# Substitutions in a nanobody designed against the Rpic_2712 MPN domain

The target was the MPN domain of the UPF0758 protein Rpic_2712 from Ralstonia pickettii.

Target sequence: TFESAQSVKDFLRLTLGHRPHEVFACFFLDVRHRLIAWEELFRGTLTEARVYPREIAKRALHHNAAAVILAHNHPTGNTEPSESDVILTRELCRALAMLDVIVLDHMIVGRNHVYGFLEHGKM

Starting nanobody, numbered sequentially along the chain: QVQLVESGGGLVQAGGSLRLSCAASGSTLSNYAMGWYRQAPGKQRELVAAITFGELKYYADSVKGRFTLSRDNAKNTVYLQMNSLKPEDTAVYYCNVESGGSYWGQGTQVTVSS

This is the structural model for those sequences.
Amino acid sequence: TFESAQSVKDFLRLTLGHRPHEVFACFFLDVRHRLIAWEELFRGTLTEARVYPREIAKRALHHNAAAVILAHNHPTGNTEPSESDVILTRELCRALAMLDVIVLDHMIVGRNHVYGFLEHGKM
Amino acid sequence: QVQLVESGGGLVQAGGSLRLSCAASGSTLSNYAMGWYRQAPGKQRELVAAITFGELKYYADSVKGRFTLSRDNAKNTVYLQMNSLKPEDTAVYYCNVESGGSYWGQGTQVTVSS
């Protein structure tokens, strides 16, 4: 199935790991955490002003998602989350929880590596 | 070691169709992702389409409705059916496979004449 951690990381390297710009994207999942959809939501330099909870919420509701996995890449290859990444992740978790949509993880994709917030205790 | 064999590129008139294929071989592959990037002269590399082992697909907005990605897991092959081709689709198309590591084909030229 697609649910394995390695399967998710392989797909993220494919879709985000070789992009020349920052891209923010989401997996949308059902109540059993099966993947419904994958969407690229924002392209270009990521800032708090460009990643709006309402836009992610609109897509989650469109898919009738119960959960999401957040992802973005660092074109430089460095996967260490910035302070802004941590703050944004927490804000999205709170905003989506009000709609009964749980954020399961946030993955940062570099050239050859994927950093997961959950496995590193950042969530 | 994964090796990729690409085929199907060429010259086609606008409105025409081409089918690209990329066959992956080597060590046992499981739970891998395959897809296509393209790069036109003077432009940045662009993700065109991607597919998981479990058939979840992604298409760039510029190709939705015109391109169809499919895979044959028994042959470890992905196919990109490109219909209603436009001159803007002219590029070198690269197969990419992700399975614990990152693997790329040599690229195949697609040229769409007006």

All structures and outcomes were computational predictions, and nothing was measured in the laboratory.

## Round 1: T52L/F53G/L56I

T52L/F53G/L56I, in the binder's CDR2, was predicted to be helpful. Where T52 had met only target F11, L52 also reached target E3, S7, V8 and L35. I56 kept the leucine's contacts with target F27, L35 and A37 and added F11 and W38, while G53 made little contact. Fuller coverage of this hydrophobic patch was a plausible cause, although the pose also shifted. This design became the template.

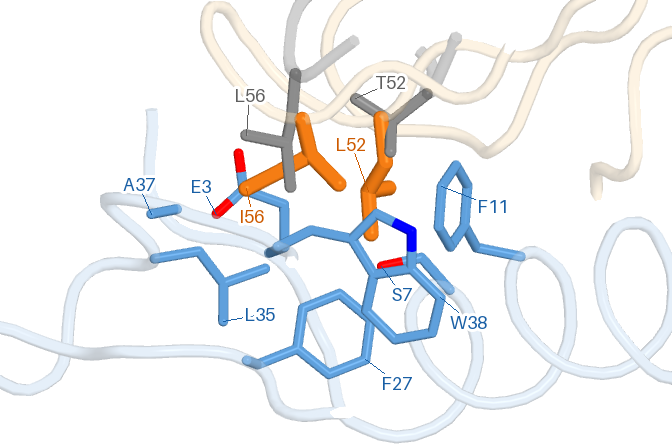
T52L and L56I beside target E3, S7, F11, F27, L35, A37 and W38, with old side chains gray, new ones orange and target residues blue. The close-ups each come from a single predicted structure, whose polar contacts are dashed; the description keeps to bonds found in a majority of the models.

## Round 2: Y32K/E55V

Predicted binding was stronger with Y32K/E55V. Binder position 32, in CDR1, only grazed target S7 before and after. V55 rested against target I36, which the glutamate had hardly reached, and binder L52 gained target F27. A nonpolar side chain probably suited I36 better than a carboxylate, though neither substitution was tested alone. Both were carried forward.

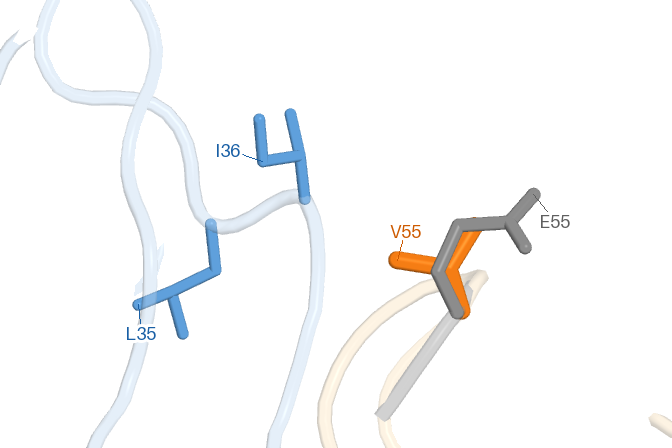
E55V beside target L35 and I36.

## Round 3: V55W/E98Y

V55W/E98Y was predicted to destabilize the complex greatly. In CDR3, E98 had formed a salt bridge with target R13 and touched L14; tyrosine offered R13 a hydrogen bond instead and lost L14. W55 reached target L35 as well as I36, but binder L52 lost L35. Either the missing charge pair or the bulky indole could have been responsible. The template was unchanged.

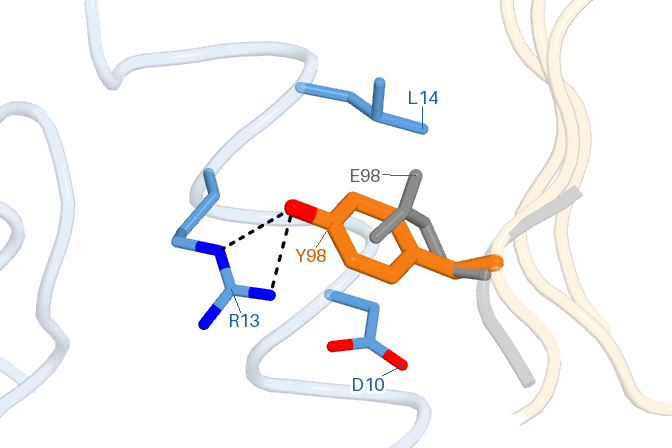
E98Y with target D10, R13 and L14.

## Round 4: N31T/L52S/G54L

The predicted effect of N31T/L52S/G54L was strongly negative. S52 retained only target F11 from the leucine's broad footprint, and T31 lost a backbone hydrogen bond to target S7. L54 met target E3 in a shifted pose. A small polar residue at binder position 52 probably left the hydrophobic patch poorly covered, and the set was dropped.

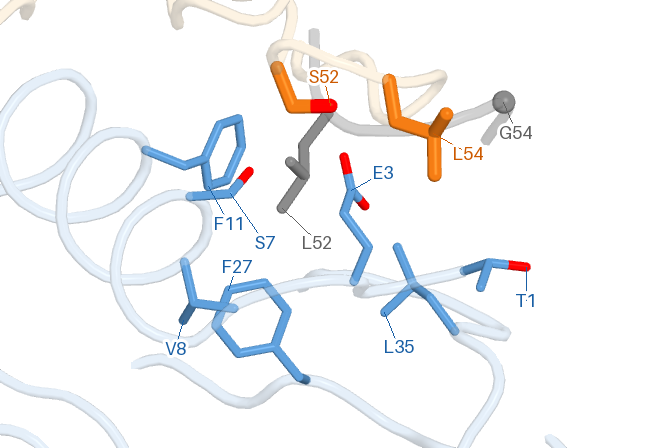
L52S and G54L among target T1, E3, S7, V8, F11, F27 and L35.

## Round 5: I56V/Y58N

I56V/Y58N was expected to hurt. V56, a carbon smaller than isoleucine, no longer reached target A37. N58 stayed against target F11 and T15 but exchanged the tyrosine's hydrogen bond to target R19 for one to E40. Looser packing at binder position 56 may have contributed, though the two effects could not be separated. Neither substitution was kept.

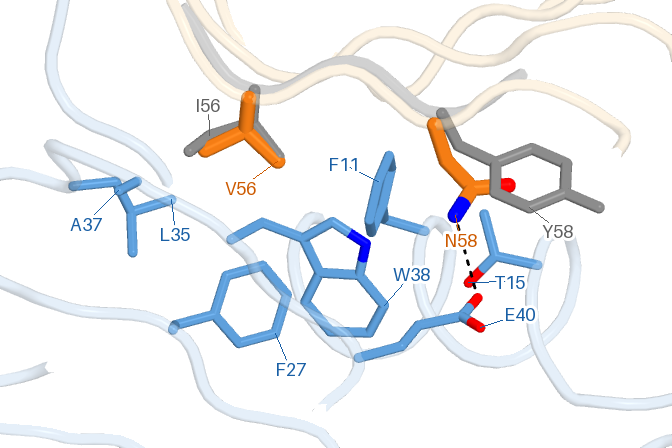
I56V and Y58N with target F11, T15, F27, L35, A37, W38 and E40.

## Round 6: K32L/G54D

K32L/G54D was predicted to be harmless, but brought no gain. L32 brushed target S7 just as lysine had, and D54 found no steady partner where glycine had skimmed target E3. Both positions seemed peripheral in this design, which would explain their tolerance of changes in charge. The template stayed as it was.

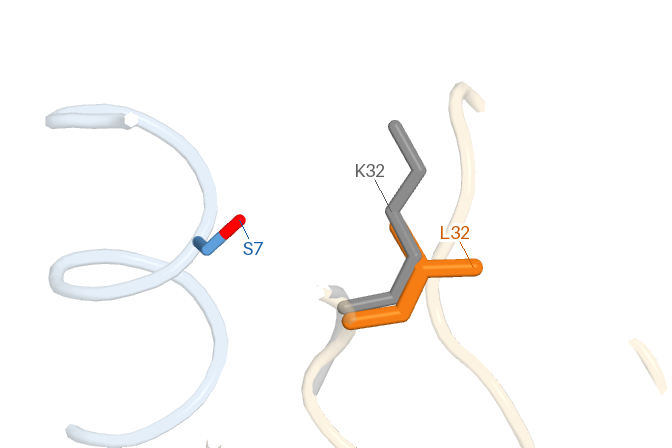
K32L beside target S7.

## Round 7: I56V/E98Q/S99I

With I56V/E98Q/S99I, predicted binding was much weaker. V56 again lost target A37, and Q98 replaced the salt bridge to target R13 with a hydrogen bond. Binder position 99 made no steady contact in either form. Because glutamine preserved the packing against target D10 and L14, the result suggested that the charge of E98 mattered, without isolating it. The set was discarded.

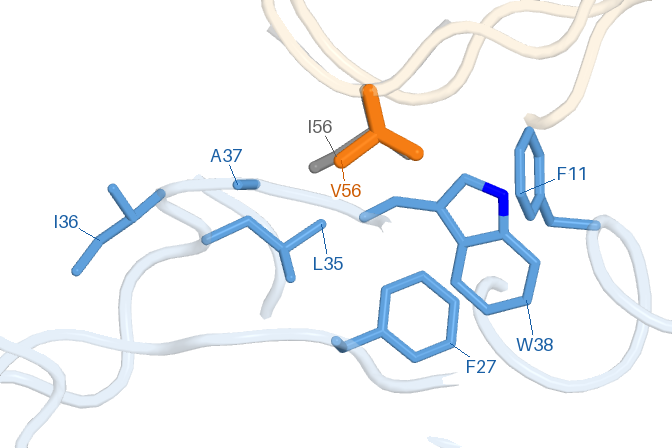
I56V among target F11, F27, L35, I36, A37 and W38.

## Round 8: N31D/M34V/G54D/Y58S

N31D/M34V/G54D/Y58S was predicted to stabilize the complex. This time D54 hydrogen-bonded to target T1, while D31 gave up the backbone bond to target S7 and lay loosely by T1, F2 and S7. S58 kept target F11 and T15 but lost R19, and V34 had no steady target contact.

The acidic residues may have suited the target's N-terminal end, and serine may have fitted more easily than tyrosine. Since G54D had brought no gain alongside K32L, any benefit from it seemed to depend on context. All four substitutions entered the template.

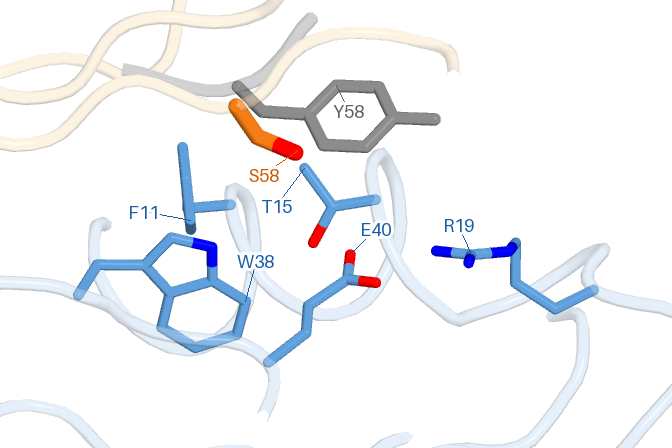
Y58S with target F11, T15, R19, W38 and E40.

## Round 9: K32F/L52I/S58Y/N96D

K32F/L52I/S58Y/N96D was predicted to be very harmful. I52 and Y58 touched the same target residues as their predecessors, while F32 and D96 lost only faint contacts with target S7 and L14, respectively. The contacts did not explain so large a decline. The template was retained.

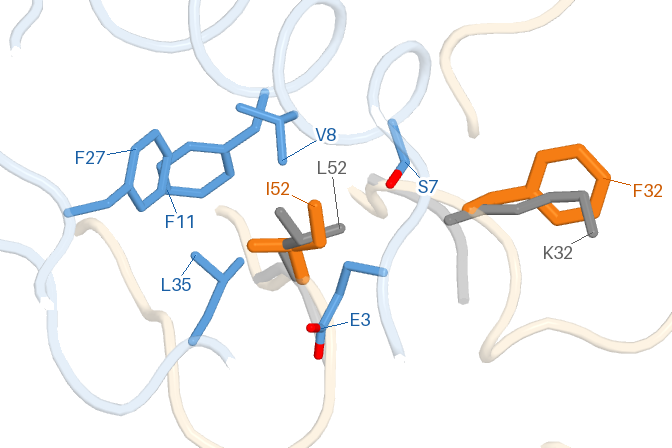
L52I and K32F with target E3, S7, V8, F11, F27 and L35.

## Round 10: G53L/V55E/I56V/S58Y

Predicted binding was far weaker after G53L/V55E/I56V/S58Y. E55 lost target I36, and V56 lost target F11, F27 and W38. The pose shifted, placing L53 against target L35 and Y58 against target W38 and E40, with a hydrogen bond to the latter. Binder A50 also left target F11, so the new contacts apparently failed to offset a poorer fit around that ring. Nothing was carried forward.

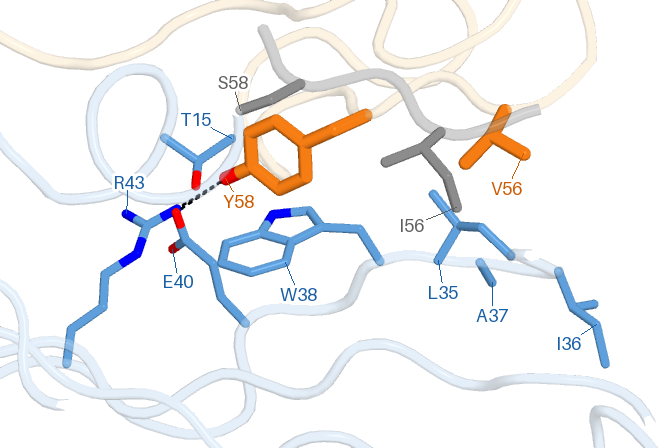
I56V and S58Y with target T15, L35, I36, A37, W38, E40 and R43.

## Round 11: A33I/I56Q

A33I/I56Q had a negative predicted effect. The nanobody took a different pose, in which I33 met target F2, F11 and F27, whereas alanine had sat against D10 and F11. Q56 lost target F27, L35 and A37 and gained T15. Extra bulk at binder position 33, or a polar amide at 56, may have disfavored the earlier arrangement. The pair was set aside.

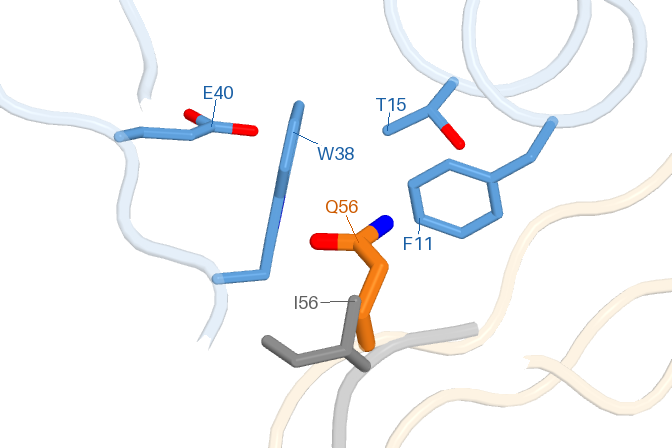
I56Q with target F11, T15, W38 and E40, the old binder being laid onto the new pose.

## Round 12: S30L/L52G/N96S

S30L/L52G/N96S was predicted to destabilize the complex. Lacking a side chain, G52 only skimmed target F2 and F11, where leucine had covered E3, S7, V8 and F11. L30 lost a faint contact with target T1, and S96 remained marginal to target L14. Removal of the leucine's packing was the likeliest cause, and the template did not change.

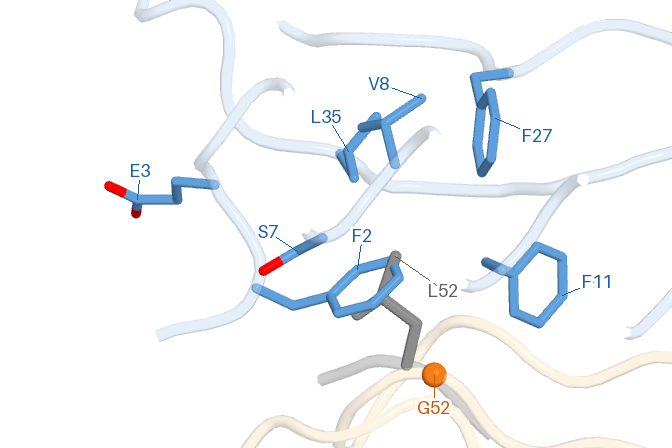
L52G among target F2, E3, S7, V8, F11, F27 and L35.

## Round 13: I51R/G53A/D54Y/K57G

I51R/G53A/D54Y/K57G was expected to hurt severely. Y54 lost the hydrogen bond to target T1, A53 and G57 lost light contacts, and R51 remained at the fringe of target F11. As the pose shifted, binder A50 left target F11 and binder L52 left target E3 and V8. Removing one glycine and introducing another may also have reshaped CDR2. None of these substitutions was kept.

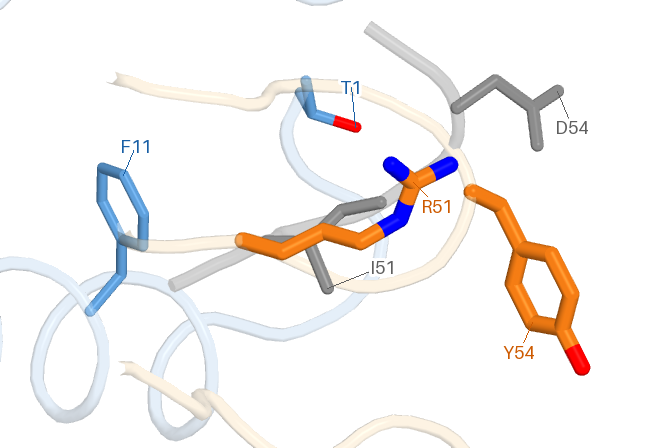
D54Y and I51R with target T1 and F11.

## Round 14: D31N/V55E/I56F/S58Y

For D31N/V55E/I56F/S58Y, the predicted effect was strongly negative. E55 lost target I36, F56 lost target F27, and Y58 met target W38 in place of F11 and T15. N31 made only slight contact. A charge and two aromatic rings probably fitted this hydrophobic surface less well than the compact residues of the template, which was retained.

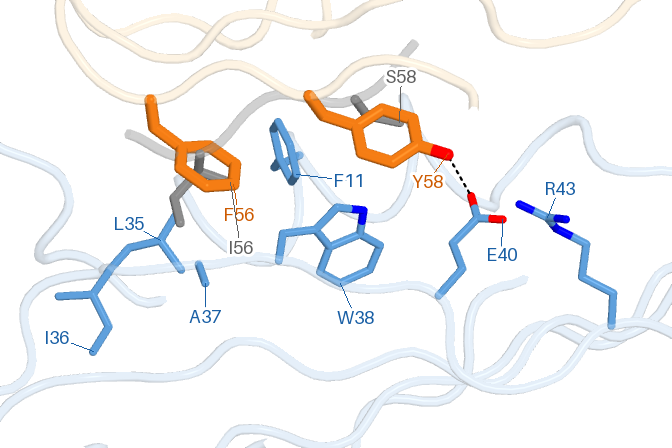
I56F and S58Y with target F11, L35, I36, A37, W38, E40 and R43.

## Round 15: L29I/D31N/I56P/G101K

L29I/D31N/I56P/G101K gave weaker predicted binding. P56 held target F11, F27 and L35 but lost A37 and W38. N31 recovered the backbone hydrogen bond to target S7, and binder positions 29 and 101 still had no steady partner. Proline's shorter reach or constrained backbone may have outweighed the recovered bond, and the set was dropped.

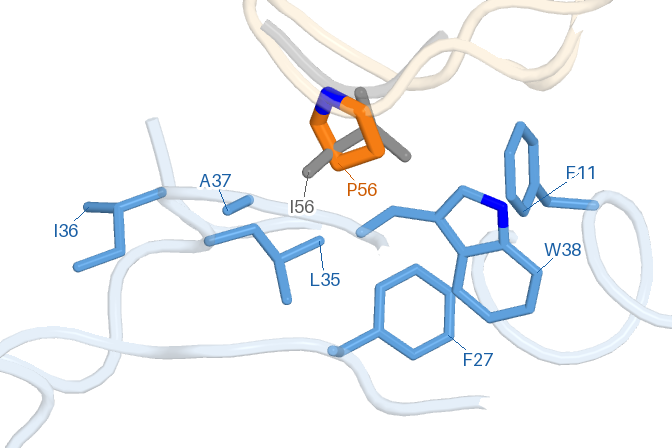
I56P among target F11, F27, L35, I36, A37 and W38.

## Round 16: L52I/D54S/V55I/S58Y

L52I/D54S/V55I/S58Y was predicted to be highly harmful. S54 lost the hydrogen bond to target T1 and merely brushed E3, whereas I52, I55 and Y58 kept their predecessors' partners. The missing bond and altered side-chain shapes may both have counted, but the contacts accounted only partly for the size of the effect. The template stood.

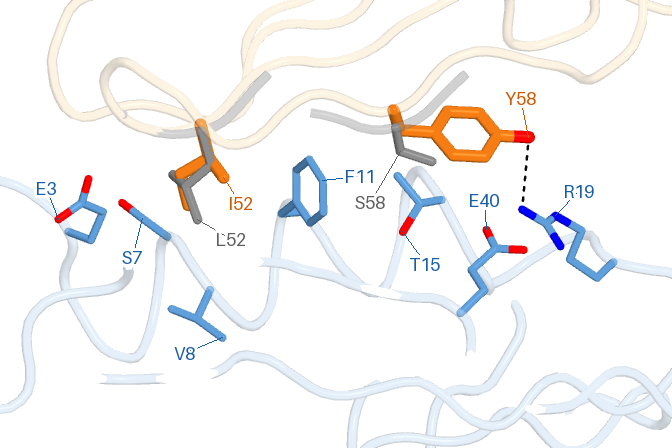
L52I and S58Y with target E3, S7, V8, F11, T15, R19 and E40.

## Round 17: G53F/V55E/S58Y

G53F/V55E/S58Y was expected to hurt. F53 reached target L35 and Y58 regained a hydrogen bond to target R19, but E55 kept only a glancing contact with target I36, and binder L52 lost target E3. As in round 10, added contacts seemed not to compensate for disturbed packing at binder positions 52 and 55. The substitutions were not adopted.

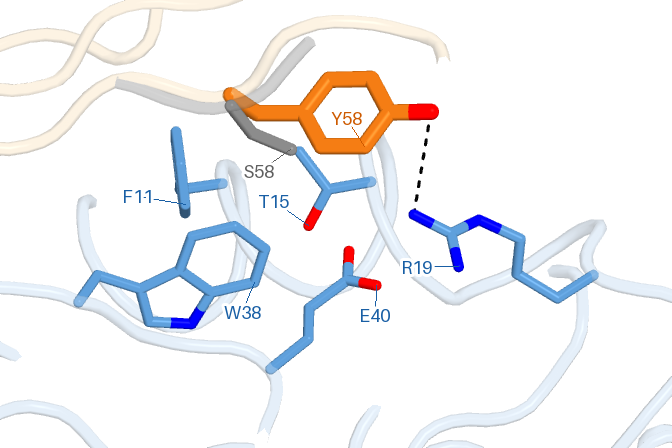
S58Y with target F11, T15, R19, W38 and E40.

## Round 18: D31S/L52I

Predicted binding was weaker with D31S/L52I. S31 formed a backbone hydrogen bond to target S7, while I52 kept target E3, S7 and F11 but lost V8. Isoleucine, branching nearer the backbone, may have fitted less well than leucine, although loss of the charge at binder position 31 could also have mattered. The template was kept.

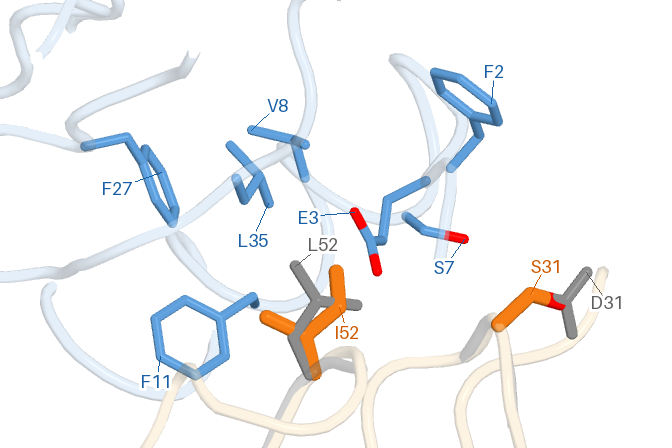
L52I and D31S with target F2, E3, S7, V8, F11, F27 and L35.

## Final design: N31D/Y32K/M34V/T52L/F53G/G54D/E55V/L56I/Y58S

The best design was the round 8 template, which combined the substitutions of rounds 1, 2 and 8. Its predicted binding was far stronger than that of the starting nanobody, and its interface was modelled with confidence.

Final sequence: QVQLVESGGGLVQAGGSLRLSCAASGSTLSDKAVGWYRQAPGKQRELVAAILGDVIKSYADSVKGRFTLSRDNAKNTVYLQMNSLKPEDTAVYYCNVESGGSYWGQGTQVTVSS

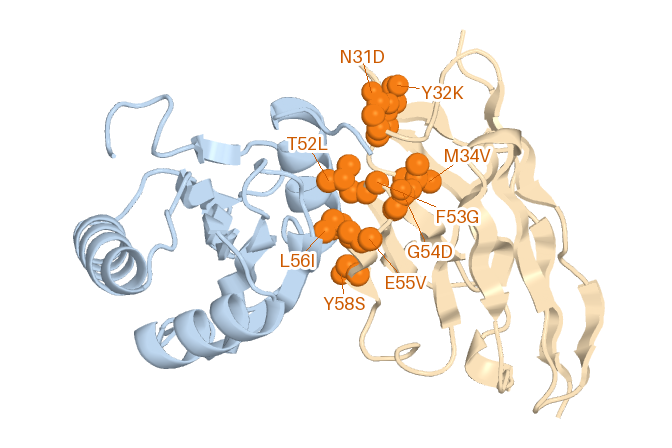
The final complex, with the target pale blue, the binder pale orange and the side chains that differ from the start as orange spheres.

The predictions favored aliphatic CDR2 side chains over the hydrophobic surface around target F11: leucine at binder position 52 against target V8 and F11, isoleucine at 56 across target F11, F27, L35, A37 and W38, and valine at 55 on target I36. Small binder residues, A33, A50 and S58, also lay against F11, and glycine was preferred at binder position 53. The favored polar contacts came from acidic binder residues, with E98 paired to target R13 despite nearby target D10, and D54 bonded to target T1. Binder D61 formed a salt bridge with target R43 but was never varied.

The predictions disfavored binders with a smaller or differently branched residue at 52, any tested replacement of I56, glutamate at 55, a neutral residue at 98, or a return to tyrosine at 58. Because substitutions were always made in groups, each of these preferences remained an inference.